# Side-chain variants of a nanobody against a response regulator receiver domain

A helical glutamate sat at the centre of the modelled site on the target, a response regulator receiver domain-containing protein from Pseudomonadota. Around it lay other charged residues and several leucines. All structures and outcomes described here were computed, and none was measured.

Target sequence: MARRVLLIEDEPNIIEAISFILSRDGWTVHTHSDGATALDRVRAHPPDLVILDAMLPGLSGFDILGELRADAGLGDLPVMMLTARGQDRDRALAMRLGATHFMTKPFSNAEILDRVRALARA

Starting nanobody (VHH) sequence: EVQLVESGGGLVQPGGSLTLSCAASGFTVSTYLMAWYRQAPGKKRELVAYIARTGRIYYMKSVKGRFTISRDNAKNSVYLQMNSLRAEDTAVYYCAATNPTSGDRYWGQGTLVTVSS

Residues were numbered sequentially along each chain, without an antibody scheme. Every mutation was made in the binder and compared with the parent sequence, meaning the best design at that point.

## 1. Y58N

For the Y58N variant, the predicted binding affinity declined. In CDR2, Y58 had rested against target R43, whereas the asparagine variant could not be placed reliably. An aromatic ring offers arginine a broad surface, which a short amide probably could not replace. Tyrosine was retained.

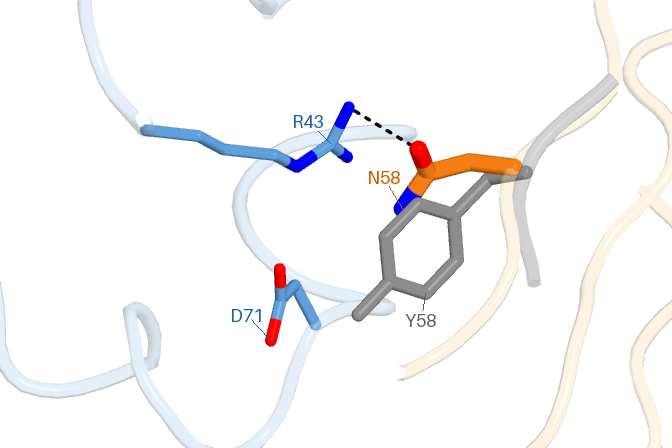
Y58N beside target R43 and D71, with the old side chain in gray, the new one in orange and target residues in blue. In every panel, a dashed line is a polar contact in that particular model; some don't hold up in repeat predictions, and the text doesn't count them.

## 2. T98I

Following T98I, the modelled complex showed improved binding. This CDR3 threonine had only grazed target L97. Isoleucine lightly touched both A70 and L97, and binder R105 gained a hydrogen bond to the L97 backbone. A nonpolar side chain plausibly suited these nonpolar neighbours better than a hydroxyl did. T98I entered the parent sequence.

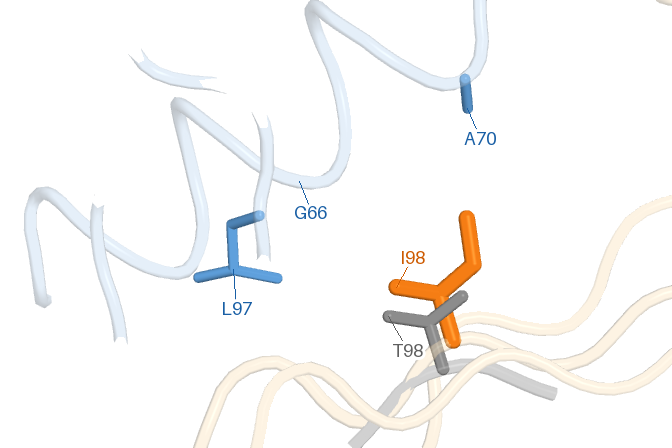
T98I with target G66, A70 and L97.

## 3. S102T

The predicted grip of the S102T variant on the target neither tightened nor loosened. With either residue, this CDR3 position formed a backbone hydrogen bond to target R96, so the extra methyl group apparently had little to contribute. The parent sequence kept serine.

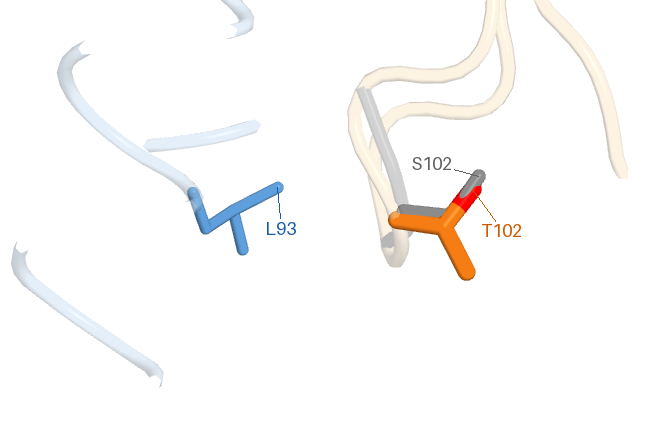
S102T near target L93.

## 4. P100I

In the P100I variant, the computed interaction with the target was strengthened. The CDR3 proline had lain against target D63, and isoleucine kept that contact while also reaching F62 and L97. Its branched hydrocarbon chain probably covered this largely hydrophobic patch more fully. The mutation was carried forward alongside T98I.

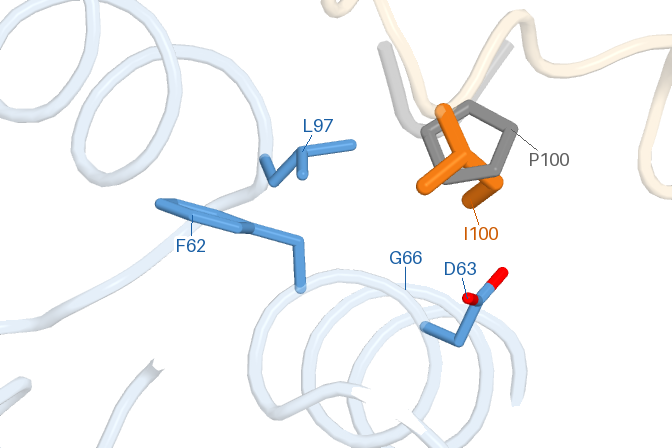
P100I among target F62, D63, G66 and L97.

## 5. Y50R

For the Y50R variant, the expected affinity fell sharply. Y50 in CDR2 had hydrogen-bonded to target R43 and E67 while leaning on E67, but arginine gave no dependable binding arrangement. Although arginine can pair with glutamate, here it may have been repelled by R43, and it lacked the ring's packing surface. Tyrosine stayed.

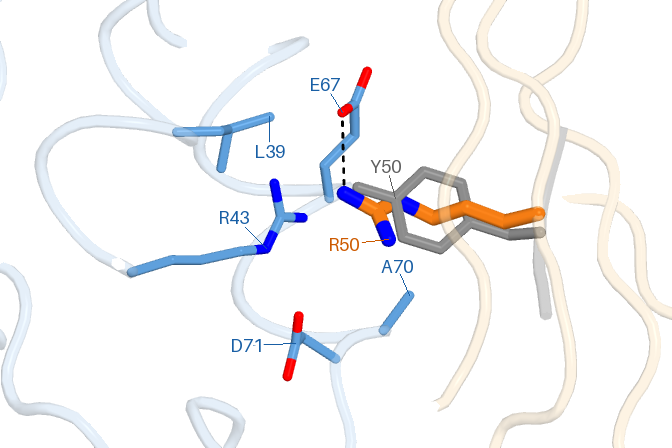
Y50R with target L39, R43, E67, A70 and D71.

## 6. N99I

Following N99I, the complex showed impaired binding in the prediction. N99 in CDR3 had made only marginal contact with target L97, and isoleucine made no consistent contact with the target. So small a difference did not readily explain the decline. The mutation was discarded.

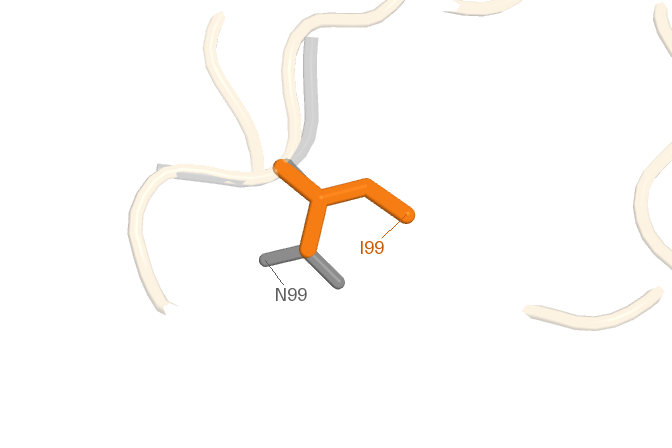
N99I, with no target residue near enough to be drawn.

## 7. R56F

The modelled grip of the R56F variant loosened greatly. R56 in CDR2 had formed a salt bridge with target E67, and with phenylalanine the binder's placement became uncertain. A neutral ring cannot balance a carboxylate, so the missing charge pair was a likely cause. Arginine was kept.

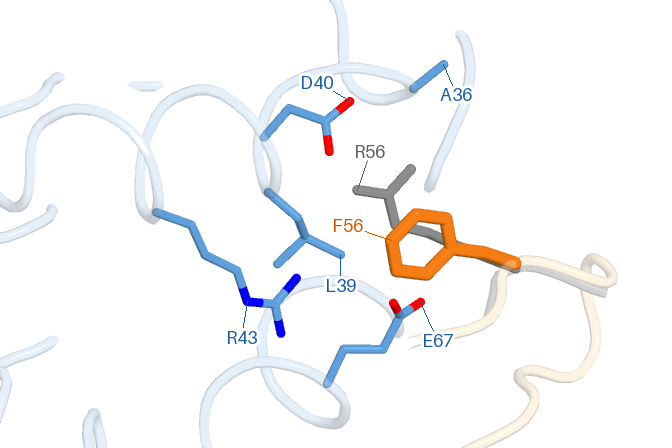
R56F laid onto the parent's pose, with target A36, L39, D40, R43 and E67.

## 8. R56H

In the R56H variant, the predicted interaction was severely weakened. No reliable complex emerged once the arginine that had bridged to target E67 was replaced. Histidine is polar, but shorter and mostly uncharged at neutral pH. Together with R56F, this suggested that the position needed both reach and positive charge. R56 again remained.

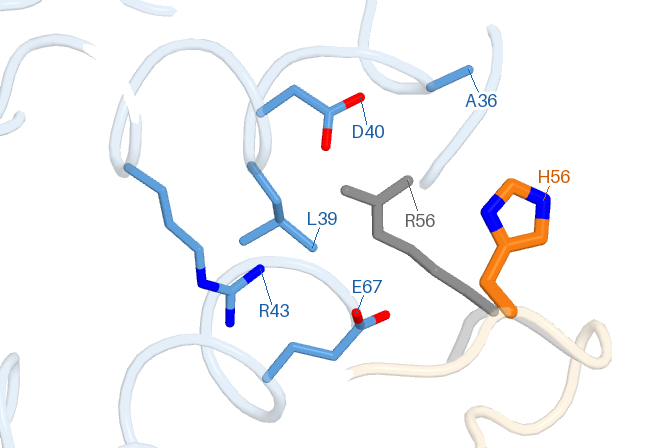
R56H superimposed on the parent's pose, beside target A36, L39, D40, R43 and E67.

## 9. T101Y

For the T101Y variant, the computed affinity decreased. Both threonine and tyrosine at this CDR3 position merely brushed target L93. The larger ring thus added no packing, although the contacts did not reveal why it fared worse. The parent sequence was unchanged.

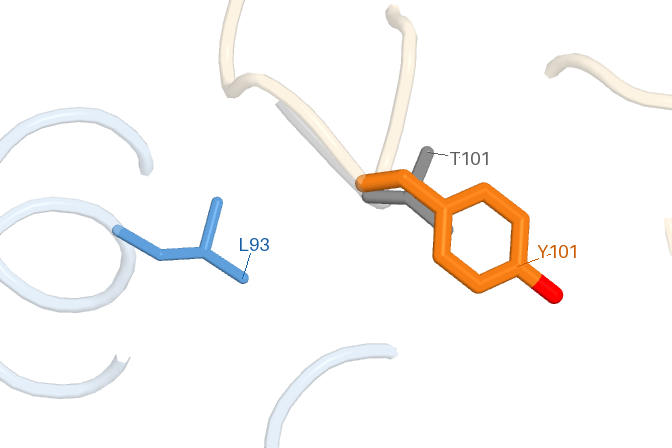
T101Y next to target L93.

## 10. I100W

Following I100W, predicted binding was strongly impaired. Isoleucine had fitted against target F62, D63 and L97, whereas the tryptophan variant had no well-defined position on the target. Since isoleucine outperformed both proline and tryptophan, this CDR3 site seemed to reward hydrophobic bulk only within limits of size and shape. I100 was retained.

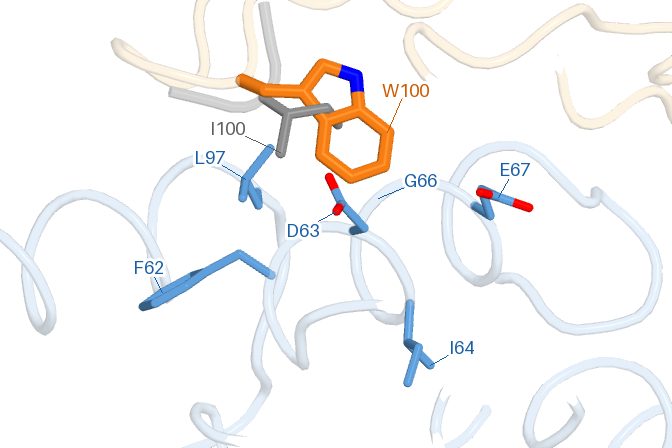
I100W with target F62, D63, I64, G66, E67 and L97.

## 11. S102R

The grip of the S102R variant was predicted to loosen. The backbone hydrogen bond to target R96 persisted, so no lost contact accounted for the result. Given that threonine had been tolerated, the cost may have come from placing a long, positive side chain near the target's arginine. Serine stayed.

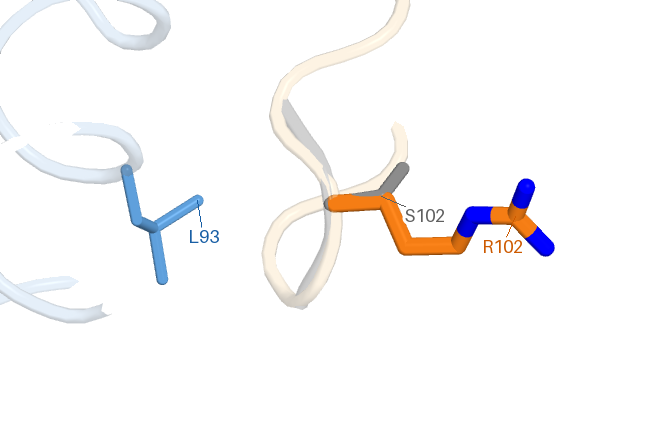
S102R alongside target L93.

## 12. L33A

In the L33A variant, the modelled interaction was much weakened. L33 in CDR1 had pressed against target E67, and shortening it left the binding geometry unresolved. Leucine can cover the nonpolar stem of a glutamate, which alanine's methyl group was probably too short to reach. Leucine was kept.

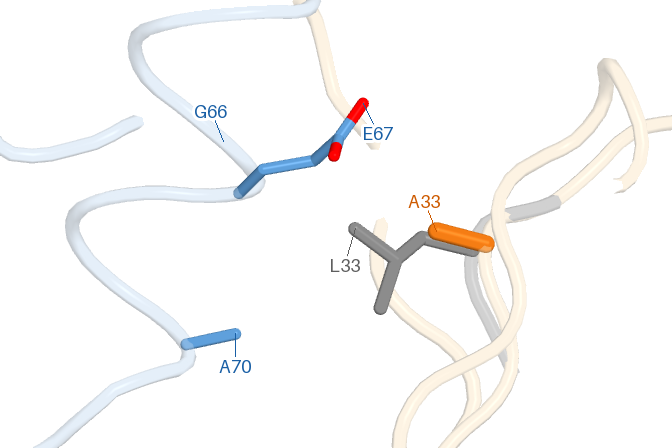
L33A laid onto the parent's pose, with target G66, E67 and A70.

## 13. Y32A

For the Y32A variant, the predicted affinity improved. Neither residue at this CDR1 position contacted the target consistently, and the changes appeared elsewhere. Binder L33 and I98 gained packing against target A70, and binder T54 against target L59, while binder I100 lost its packing on target L97. Removing the ring may have let the loops settle differently. Y32A joined T98I and P100I in the parent sequence.

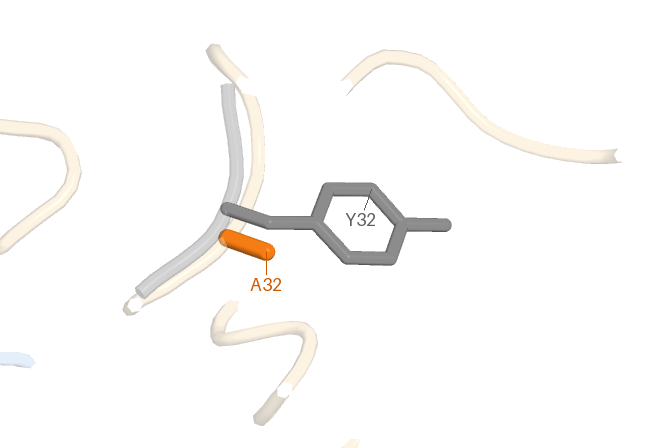
Y32A, with no target residue close enough to appear.

## 14. I98L

Following I98L, the computed complex showed essentially unchanged binding. Isoleucine had sat against target A70, whereas leucine lay against G66 and L97, and binder framework residue L47 picked up packing on A70. The two isomers apparently offered comparable ways of covering this nonpolar surface. The parent sequence kept isoleucine.

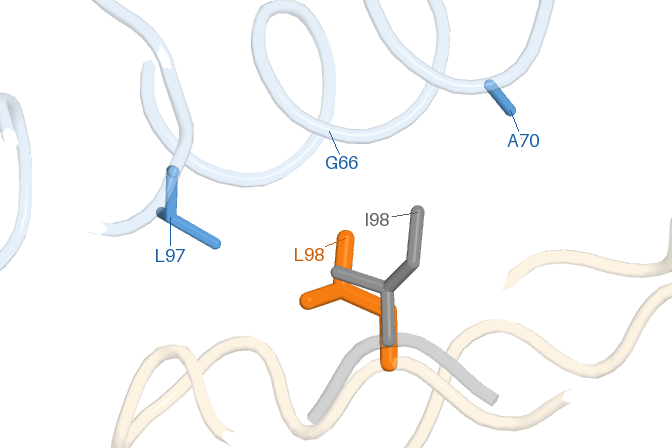
I98L beside target G66, A70 and L97.

## 15. G103P

The expected grip of the G103P variant loosened markedly. G103 in CDR3 had skimmed target L93, R96 and L97, but proline yielded no trustworthy arrangement. Its ring adds bulk and restricts the backbone, either of which could have disturbed the flanking binder residues S102 and D104 that held target R96. Glycine remained.

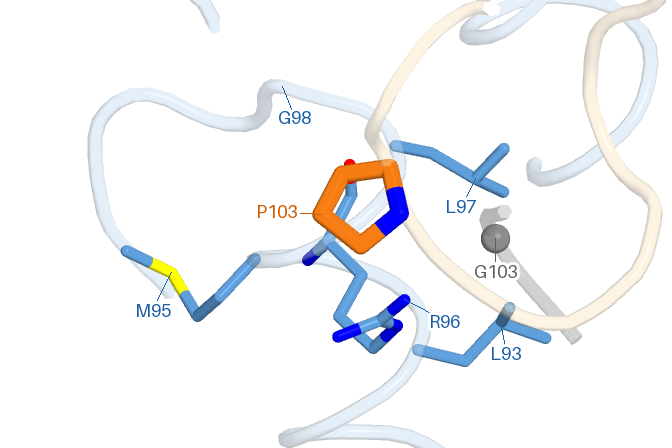
G103P overlaid on the parent's pose, with target L93, M95, R96, L97 and G98.

## 16. G103R

In the G103R variant, the predicted interaction was greatly weakened. Glycine's light contacts with target L93, R96 and L97 again gave way to an uncertain placement. Repulsion from R96 was possible, but the similar result with uncharged proline pointed more toward a need for glycine's small size or flexibility. The mutation was not kept.

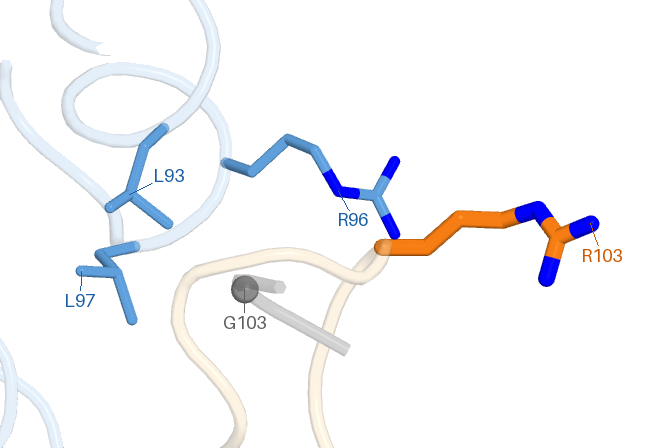
G103R laid onto the parent's pose, near target L93, R96 and L97.

## 17. R53Y

For the R53Y variant, the modelled affinity dropped steeply. R53 in CDR2 had formed a salt bridge with target D63, and the tyrosine variant could not be positioned with confidence. Tyrosine can donate a hydrogen bond, but this was presumably a poor substitute for a positive charge facing aspartate. Arginine was retained.

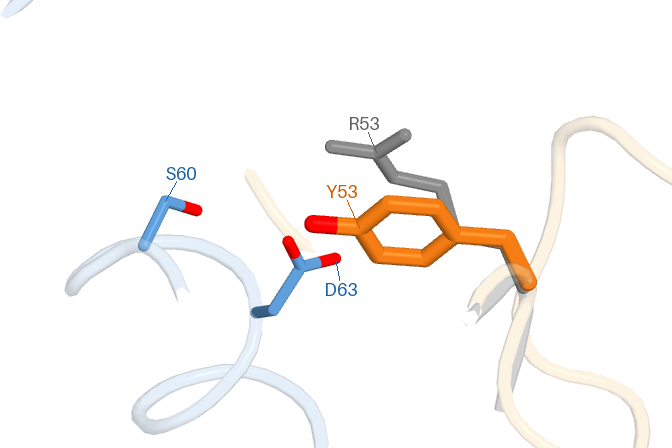
R53Y superimposed on the parent's pose, with target S60 and D63.

## The final design and the target's preferences

The best design combined Y32A, T98I and P100I. Its predicted binding was far better than that of the starting sequence, and its interface was modelled with moderate confidence.

Final sequence: EVQLVESGGGLVQPGGSLTLSCAASGFTVSTALMAWYRQAPGKKRELVAYIARTGRIYYMKSVKGRFTISRDNAKNSVYLQMNSLRAEDTAVYYCAAINITSGDRYWGQGTLVTVSS

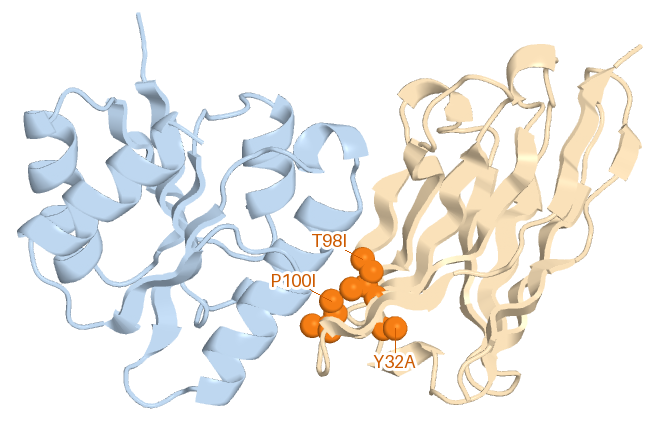
The whole final complex, with the target in pale blue, the binder in pale orange and the side chains that differ from the start as orange spheres.

The predictions favored a binder that met the target's acidic helix with long, positive side chains, pairing binder R53 with target D63 and binder R56 with target E67. Around these salt bridges, they favored tyrosine at position 50 to hydrogen-bond with target R43 and E67, tyrosine at 58 to lie against R43, and leucine at 33 to cover E67 and A70. At neighbouring position 32, which made no steady contact, alanine was preferred to tyrosine.

In CDR3, the predictions favored medium-sized aliphatic residues: isoleucine or leucine at 98, near target A70 and L97, and isoleucine at 100, against target F62 and D63. Target R96 was held by the backbone of binder position 102, where serine or threonine served, and by a salt bridge from binder D104, which was not varied. Between them, glycine was the best residue tried at 103.

The largest predicted losses came from replacing either CDR2 arginine, putting arginine at 50, shortening L33, placing tryptophan at 100 or substituting G103. Asparagine at 58, isoleucine at 99, tyrosine at 101 and arginine at 102 were also disfavored. Added bulk was predicted to help only where a moderately sized nonpolar side chain met a nonpolar patch of the target.